# Design review: minibinder variants against a peptidase

The target was a peptidase.

Target sequence: MIQETQAAKPDSSSAKSVSQHCHRPGVHCGSSAIRDLLEFHGLRMTEAFCFGLGAGLGVTYVEIPDSATPFIVHVRSMGFEEKVFHTLDVPFAWSSHPDKDAATKDLYQALGDGVPALLLTDIYHLPYFGSSTHFPGHAIVAWQRDEARDEVLVSDTERPGLIPVPATNLADARFSTSPPFIHYGNMFAPRSLTLAINADRVRDAIVDNAKALANGGLNSGLAALDTWIAALPEWQAHDNWRWLLRFAYQVIEKRGTGGGGFRTMYAEFLREAGEMLPAVRAAKLVEMMQRSAVAWTGLAALLKMASESDVFPVREIEGAIRHVRTLESQYVHQVTSKV

Starting minibinder: SDDDDKDPDAYLFFLEMSQMMVLNLKDNGFEIESVTLTSDGDRKTVTIVFKDGSSLAIILLNGTIKLEYDGDDEDDWKKIKKIFKEVLMEYPKH

Backbone model:
């Protein structure tokens, strides 16, 4: 589960051997990338544990009336990377740069010193994605410059091993911005980290995630589920309601969540956290989150099945959302009472 | 931002989605003159002005994101809405 390992020594000659030690395929880009970076710096953990350190559970419901997809459900909390490093008591800030040349020089200095870099990238520019859509927030790790081929070796989520990316593609991916939004080149490449798992900070991450679920407002947190239930007649009336139901299913079950809208992964985090936090075991938080994960997967399965039928089962979908809502409320109450 | 404490995840979603929209409009041939972010109380607006003088506002208010297009070209408006759908479909993958 959680293991202390000797940190890899920064060394420009060692990138291929580092991939054998640090990159493991995962499902969530932020969790898997940070997990790999932490392992390089001497702290091995599961992707699920990393996700939990980031207080990753969320619910967001947003309506967009002029869109062909007017209803958005999202199941991860925002600000994930910052929260992971906060829980680890690691000073964290994305570096940014005024232009591509400055961003590239900074990366190449780090890689030349044998220091891996956590990057936010626009998938549009990453050739192995084949994406026709810009998304500038995809997390990867850069490990080594291949000067002879003018490429950078990166690791990315579910993909095994290291992937060569042409230098120009990576530079474009890192610097896909427009004012007033922050110019990217966003990079975190610490030369060394002093890493330890602090049980009190892990407890705080568990409590803070539960508080965020309880106190998120009408469109985020558990109250967003009430807003979603209230909107179901609008879903039913929409000409593309089958697509909307299938999309919501994909968001919960298929789009990098590991199933159950991250709740399966979070339950595994709680199991591991219980090894250092007796209150997690005593409050039976693992069992409660496992029930929530099953309920989220059950909701997703109902949405998928309904998307393939002629009938919008509004009462059944409402009931499934209420079931999730109830189980997550019970979890939040147990955390705030016992942890 | 203290103005965003009410729905912090919704506001951050709005910002990230608006950035994606700007990038994807550029890639699909829209020539952008300016992009501004403004706040008026709880109402947050990203305004995209195109070089032809038309504009798109992306507005967050009370958990609703609204698009307001000020332009004469119905085909451009249809294309903008298609791009927005693609942005919204891509976002949850990450």
């Amino acid at each position: 589960m959680i293991q202390e390992t000797q940190a890899a020594k920064p060394d420009s000659s060692s990138a291929k051997s580092v991939s054998q030690h640090c990159h493991r395929p995962g499902v969530h880009c932020g969790s898997s990338a940070i997990r790999d970076l932490l392992e390089f710096h001497g702290l091995r953990m599961t992707e699920a544990f990393c996700f939990g350190l980031g207080a990753g559970l969320g619910v967001t419901y947003v309506e967009i009336p002029d869109s062909a997809t007017p209803f958005i459900v999202h199941v991860r909390s925002m600000g994930f990377e910052e929260k992971v490093f906060h829980t680890l008591d690691v000073p964290f800030a994305w570096s940014s740069h005024p232009d591509k040349d400055a961003a590239t020089k900074d990366l190449y200095q780090a890689l030349g010193d044998g220091v891996p870099a956590l990057l936010l990238t626009d998938i549009y520019h990453l050739p192995y994605f084949g994406s026709s859509t810009h998304f500038p927030g995809h997390a990867i790790v850069a490990w080594q410059r291949d000067e002879a081929r003018d490429e950078v070796l990166v690791s990315d989520t579910e993909r095994p091993g290291l992937i060569p990316v042409p230098a120009t593609n990576l530079a474009d991916a890192r610097f896909s911005t427009s004012p007033p939004f922050i110019h990217y080149g966003n990079m975190f490449a610490p030369r060394s980290l002093t890493l330890a798992i602090n049980a009190d900070r892990v407890r705080d991450a568990i409590v803070d995630n539960a508080k965020a679920l309880a106190n998120g407002g009408l469109n985020s947190g558990l109250a967003a589920l009430d807003t979603w239930i209230a909107a179901l007649p609008e879903w039913q009336a929409h000409d593309n309601w089958r697509w909307l139901l299938r999309f919501a299913y994909q968001v919960i079950e298929k789009r990098g969540t590991g199933g159950g809208g991250f709740r399966t992964m979070y339950a595994e985090f709680l199991r591991e956290a219980g090894e250092m936090l007796p209150a997690v075991r005593a409050a039976k938080l693992v069992e409660m989150m496992q029930r929530s994960a099953v309920a989220w997967t059950g909701l997703a399965a109902l949405l998928k099945m309904a998307s393939e039928s002629d009938v919008f089962p509004v009462r059944e979908i409402e009931g499934a959302i209420r079931h999730v809502r109830t189980l997550e409320s019970q979890y939040v109450h147990q955390v705030t009472s016992k942890v | 931002s203290d103005d965003d404490d009410k729905d912090p995840d919704a506001y951050l979603f709005f910002l990230e989605m608006s950035q994606m929209m700007v990038l994807n409009l550029k890639d699909n041939g829209f020539e952008i003159e300016s992009v501004t972010l403004t706040s008026d109380g709880d109402r947050k607006t990203v305004t995209i002005v195109f070089k032809d003088g038309s504009s798109l506002a992306i507005i967050l208010l009370n958990g609703t994101i609204k698009l307001e297009y000020d332009g004469d070209d119905e085909d451009d408006w249809k294309k903008i809405k298609k791009i927005f759908k693609e942005v919204l479909m891509e976002y949850p993958k990450h």

All structures and binding outcomes here were computed predictions, not measurements.

## Round 1: D7H+S18L+V35W

This round looked at D7H+S18L+V35W, and the predicted call was much weaker binding. In the starting binder, loop residue Asp7 hydrogen-bonded to target Ser220, while Ser18 in helix 1 and Val35 in strand 1 lay against target Phe181 and Pro180, respectively. The variant could not be placed reliably, so a lost hydrogen bond could not be distinguished from crowding by larger side chains. The starting design remained the baseline.

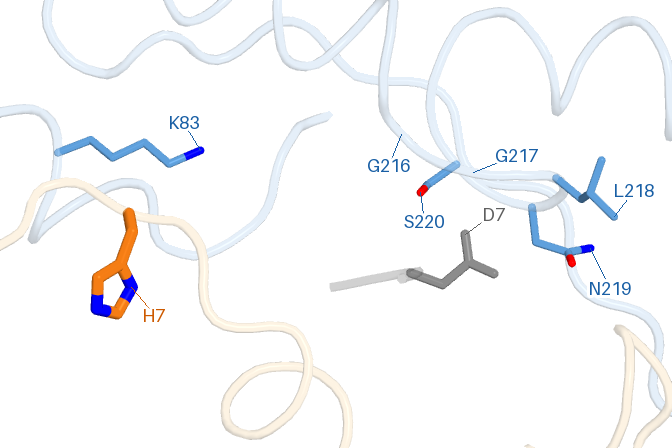
D7H is overlaid on the earlier pose near target Gly217 and Ser220, with the old side chain gray, the new one orange and target residues blue. The close-ups each come from a single predicted structure, whose polar contacts are dashed; some don't hold up in repeat predictions, and the text doesn't count them.

## Round 2: D9S+L23F

What was modeled here was D9S+L23F, and it appeared to impair binding severely. In binder helix 1, Asp9 had hydrogen-bonded to the backbone of target Met78, and Leu23 had rested against target His134, Pro136 and Ser176. Serine may have been too short or phenylalanine too bulky, but no dependable complex emerged to support either reading. Neither swap was kept.

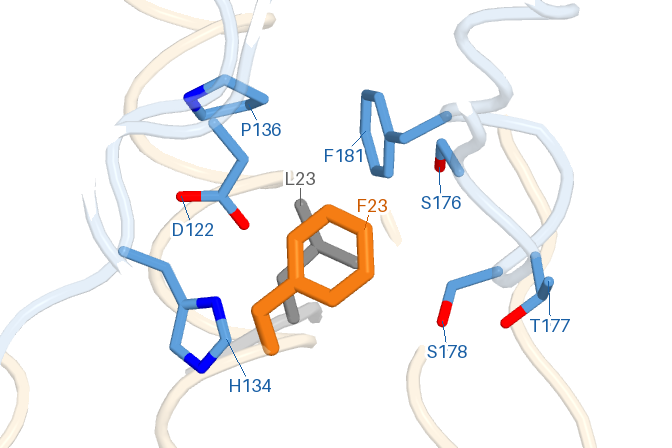
L23F is shown with target His134, Pro136 and Ser176.

## Round 3: D9N+E90I

For predicted binding, D9N+E90I was strongly detrimental. It removed the charge from binder Asp9, beside target Met78, and from Glu90 in helix 2, which had touched target Ile123 and Thr133. The variant's placement was too uncertain to explain the loss, and the baseline stood.

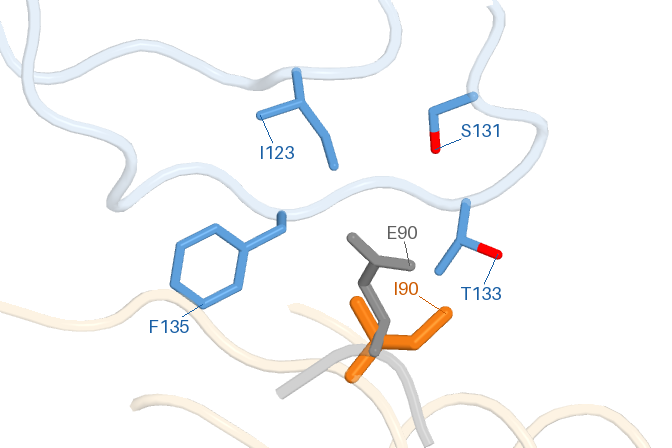
E90I is overlaid on the earlier pose beside target Ile123, Ser131 and Thr133.

## Round 4: K85D+L88I

After K85D+L88I, the binder was predicted to bind far more tightly. In helix 2, Lys85 had leaned on target Ala68 and Thr69, whereas Asp85 hydrogen-bonded to target Ser67 and the Ala68 backbone. Binder Ile88 kept leucine's contacts with target Ile64 and Ile72.

A short hydrogen-bond acceptor plausibly suited this target loop, although neither swap was tested alone. Elsewhere, the backbone of binder Ala10 gained a bond to target Ser220, while some packing near the binder's C-terminus was lost. This variant became the baseline.

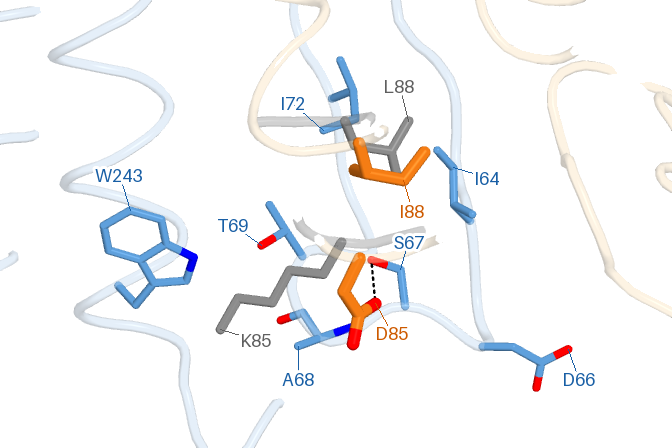
K85D+L88I is shown with target Ile64, Ser67, Ala68 and Ile72.

## Round 5: F13D+D27T+F84I

The predicted call on F13D+D27T+F84I was a large reduction in binding. Binder Phe13 in helix 1 had covered target Val62 and Ile72, Asp27 had hydrogen-bonded to target Tyr124, and Phe84 in helix 2 had touched target Ile64. Putting a charge against a hydrophobic patch at position 13 was a plausible cost, but there was no trustworthy pose to check. The swaps were dropped.

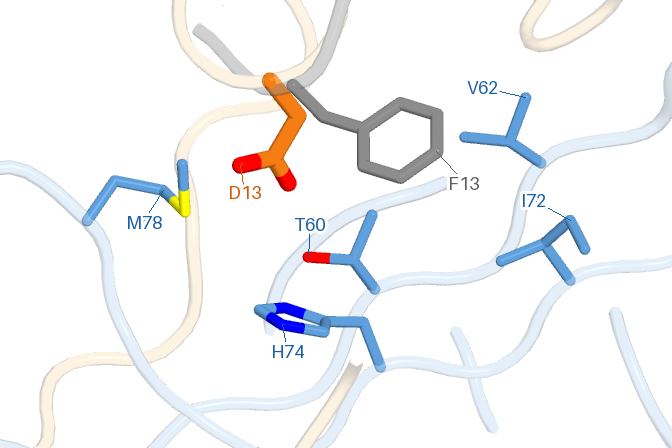
F13D is overlaid on the earlier pose among target Val62, Ile72 and His74.

## Round 6: L15V+Q19I+G63S

When modeled, L15V+Q19I+G63S appeared to impair binding greatly. In binder helix 1, Gln19 had contacted target Pro136 and hydrogen-bonded to the backbone of target Phe181. Ile19, with no polar side-chain group, kept only packing against Phe181, which may explain part of the decline.

Binder position 15 only grazed the target with either residue. Binder Ser63 preserved glycine's backbone bond to target Glu63 and added contact with target Asn219. The baseline was unchanged.

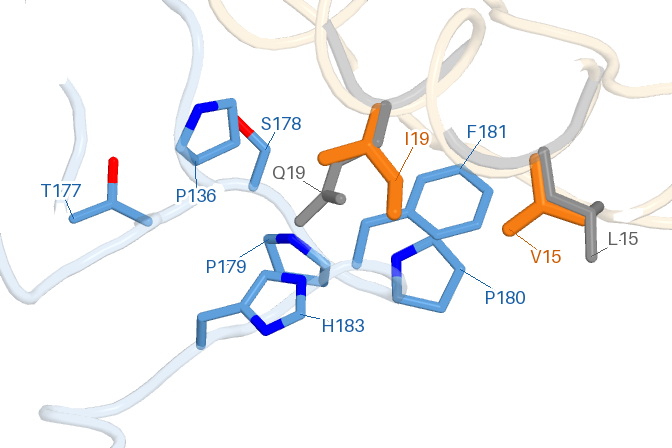
L15V+Q19I is shown with target Pro136, Phe181 and His183.

## Round 7: L23A+M89L+P92F

For computed binding, L23A+M89L+P92F was beneficial. Near the end of binder helix 2, Pro92 had touched target Ile72 and Phe247. Phe92 also reached target His74 and Val251, and its backbone hydrogen-bonded to target Arg255, suggesting that the ring filled a largely hydrophobic site more fully.

Binder Leu89 kept methionine's contact with target Trp243 and added Phe247. Binder Ala23 gave up target Pro136, Ser176 and Thr177, retaining only His134. The individual contributions were unresolved in this round, and all three swaps entered the baseline.

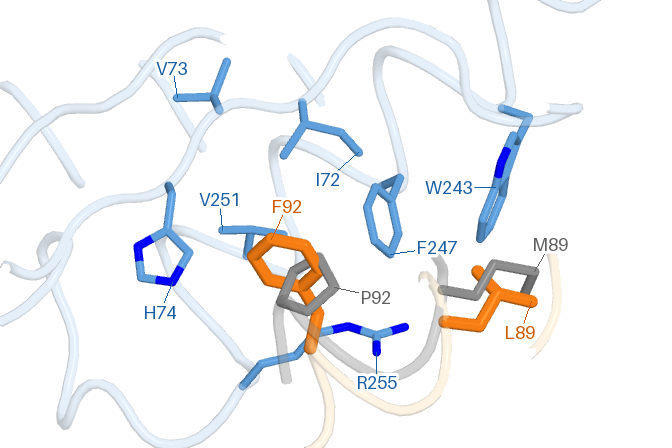
M89L+P92F is shown with target Ile72, His74, Trp243, Phe247 and Val251.

## Round 8: E16S+H94L

After E16S+H94L, the binder was expected to bind about as before. Shortening Glu16 in helix 1 left little contact with target Met78. At the binder's C-terminus, His94 had lain against target Ile123, Phe129 and Phe135, while Leu94 met target Arg255 instead. Binder Glu90 gained a hydrogen bond to target Ser131. The old contacts were perhaps minor or offset by the new ones, and neither swap was adopted.

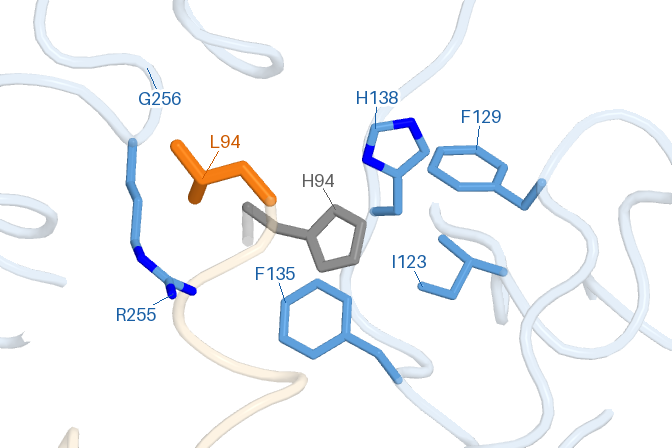
H94L is shown with target Ile123, Phe129, Phe135 and Arg255.

## Round 9: M17L

This round examined M17L, and the predicted call was essentially no change in binding. Met17 in binder helix 1 had no consistent target contact, and leucine merely brushed target Ile64. Exchanging similar hydrophobic side chains at the margin apparently mattered little, and Met17 stayed.

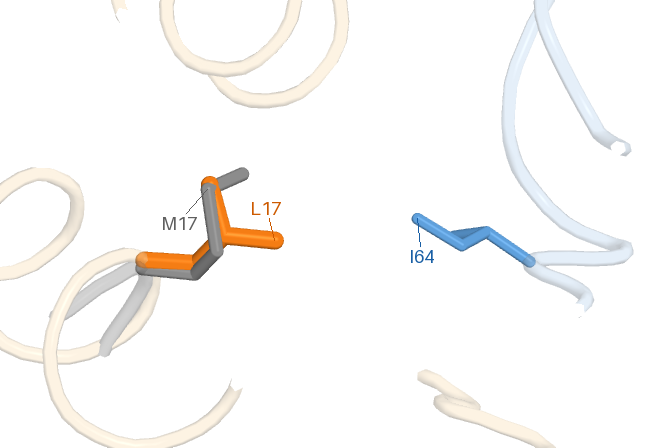
M17L is shown with target Ile64.

## Round 10: V35I+T64S+D85N

The model of V35I+T64S+D85N appeared to leave binding about the same. In the binder's strands, Ile35 kept target Pro180 but lost Pro179, and Ser64 only skimmed target Pro65, where threonine had packed.

Binder Asn85 retained the hydrogen bond to the backbone of target Ala68 but lost the one to Ser67. This suggested that a short acceptor could serve there without a negative charge. The baseline was retained.

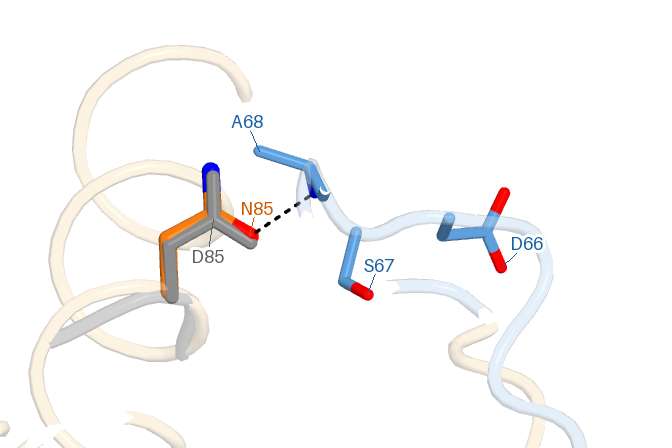
D85N is shown with target Asp66, Ser67 and Ala68.

## Round 11: L15R+G63L+Y91F

For predicted binding, L15R+G63L+Y91F was detrimental. Without tyrosine's hydroxyl, binder Phe91 lost the hydrogen bond to target His74, and it traded target Phe135 for Met78. Binder Arg15 scarcely reached target Phe181, which leucine had contacted.

In a binder loop, Leu63 kept its backbone bond and settled against target Leu218, Asn219 and Thr227, while binder Asp7 lost its bonds to the backbones of Leu218 and Asn219. The added bulk may have disturbed Asp7, though any of the swaps could have contributed. None was kept.

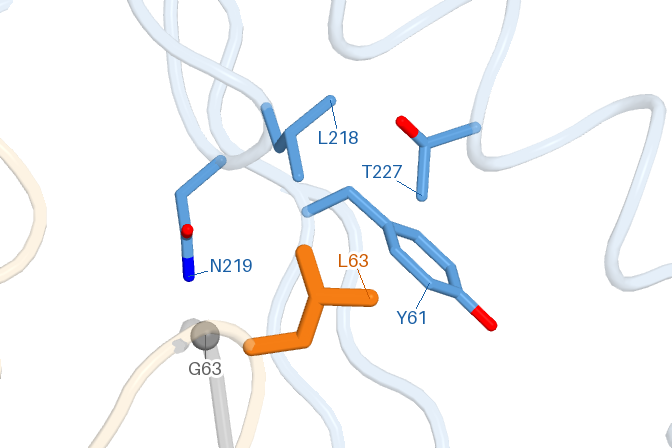
G63L is shown with target Leu218, Asn219 and Thr227.

## Round 12: F92A

After F92A, the binder was predicted to bind more loosely. Alanine still touched target Phe247 but lost Ile72, His74 and Val251, along with the backbone bond to target Arg255. This lone swap supported the inference that the large ring contributed to the gain in round 7. Phe92 stayed in the baseline.

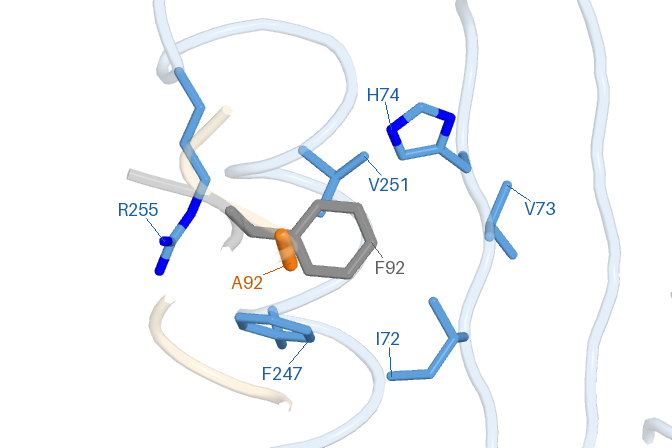
F92A is shown with target Ile72, His74, Phe247, Val251 and Arg255.

## Round 13: T64N

The predicted call on T64N was no appreciable effect on binding. Thr64 in binder strand 4 had sat against target Pro65, whereas asparagine made only glancing contact with target Glu63 and Pro65. The backbone bond from binder Phe92 to target Arg255 also disappeared, so neither interaction seemed decisive. The swap was not carried forward.

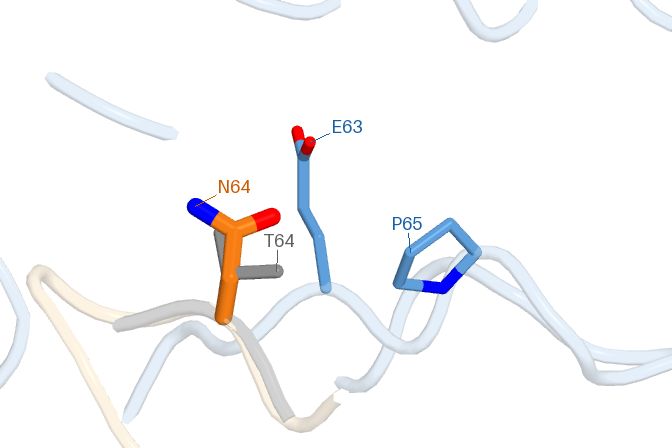
T64N is shown with target Glu63 and Pro65.

## Round 14: D7L+D9Y+L37W

What was modeled in this case was D7L+D9Y+L37W, and it appeared to weaken binding sharply. Binder Asp7 had hydrogen-bonded along the target backbone from Gly217 to Ser220, a role well suited to a carboxylate. Leu7 made no lasting contact.

Binder Tyr9 stayed against target Ser77 and Met78 and gained a backbone bond to Ser220, but lost aspartate's bond to Met78. In strand 2, binder Trp37 added target Pro179 to the existing Pro180 contact. Losing the aspartate bonds probably outweighed these gains, and the baseline stood.

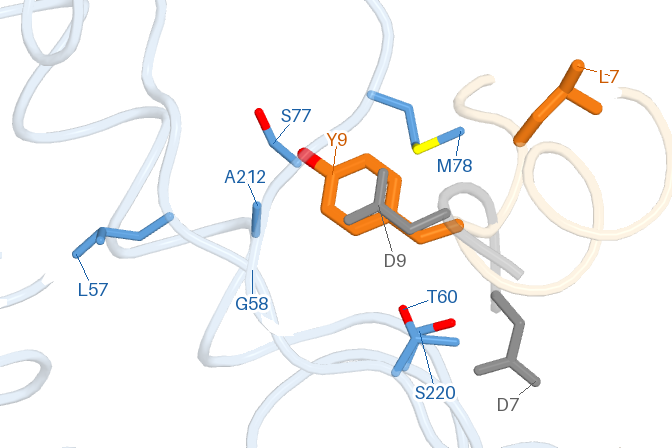
D7L+D9Y is shown with target Ser77, Met78 and Ser220.

## Round 15: F84I

For modeled binding, F84I was beneficial. In binder helix 2, Phe84 had touched target Ile64, while Ile84 met target Ser67. Binder Trp77 and Ile88 gained contacts with target Asp66 and Thr69, respectively. Meanwhile, binder Ile65 lost target Val62, and Asp85 lost its hydrogen bond to target Ser67.

The smaller side chain may have let the helix fit this loop better, although the mixed contact changes gave no clear explanation. The result also suggested that F84I was not the main liability in round 5, albeit on a different baseline. The swap was kept.

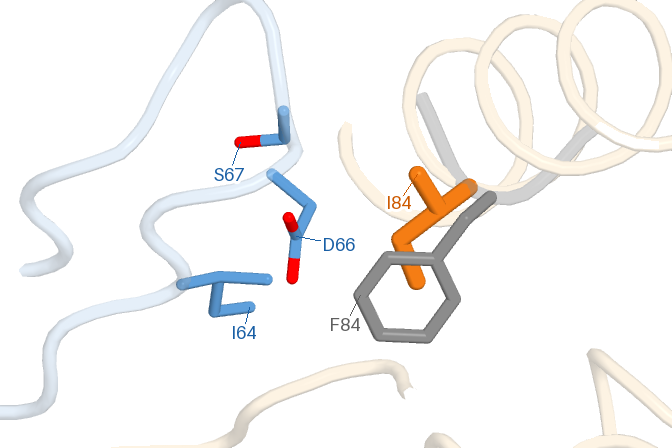
F84I is shown with target Ile64, Asp66 and Ser67.

## The resulting design and what the target favored

The best-ranked variant came from round 15 and carried L23A+F84I+K85D+L88I+M89L+P92F. Its predicted binding was far better than that of the start, and its interface was modeled with confidence.

Final sequence: SDDDDKDPDAYLFFLEMSQMMVANLKDNGFEIESVTLTSDGDRKTVTIVFKDGSSLAIILLNGTIKLEYDGDDEDDWKKIKKIIDEVILEYFKH

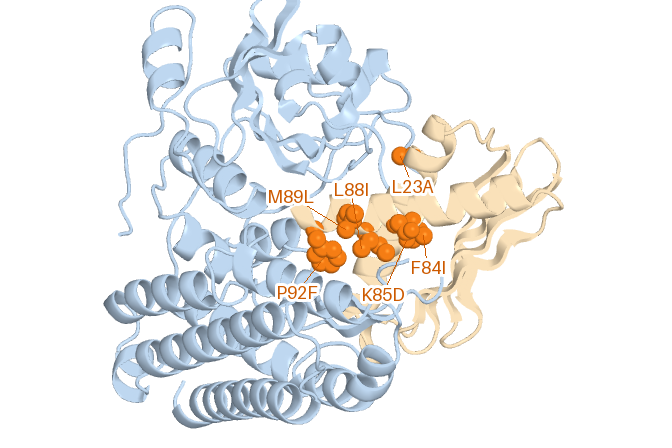
The final complex is shown with the target pale blue, the binder pale orange and side chains that differ from the start as orange spheres.

The predictions favored short hydrogen-bond acceptors facing the backbones of target loops: binder Asp7 at target Gly217 to Ser220, Asp9 at target Met78, and aspartate or asparagine at position 85 beside target Ala68. Every variant that replaced Asp7 or Asp9 fared far worse, although always alongside other swaps.

In binder helix 2, they favored hydrophobic side chains sized to each site. The clearest evidence supported a large ring at position 92, against target Ile72, His74, Phe247 and Val251, and isoleucine over phenylalanine at 84. Binder Ile88 and Leu89 completed this face. Combined swaps gave less direct support for keeping hydrophobic Phe13, polar Gln19 and Asp27, and the hydroxyl of Tyr91 on the binder.

With the same caveat, the predictions argued against a charge at binder position 13, a side chain on Gly63, and trading polar anchors for hydrophobic bulk. The swaps tried at binder positions 16, 17, 64 and 94, like the conservative V35I, were tolerated but brought no predicted gain.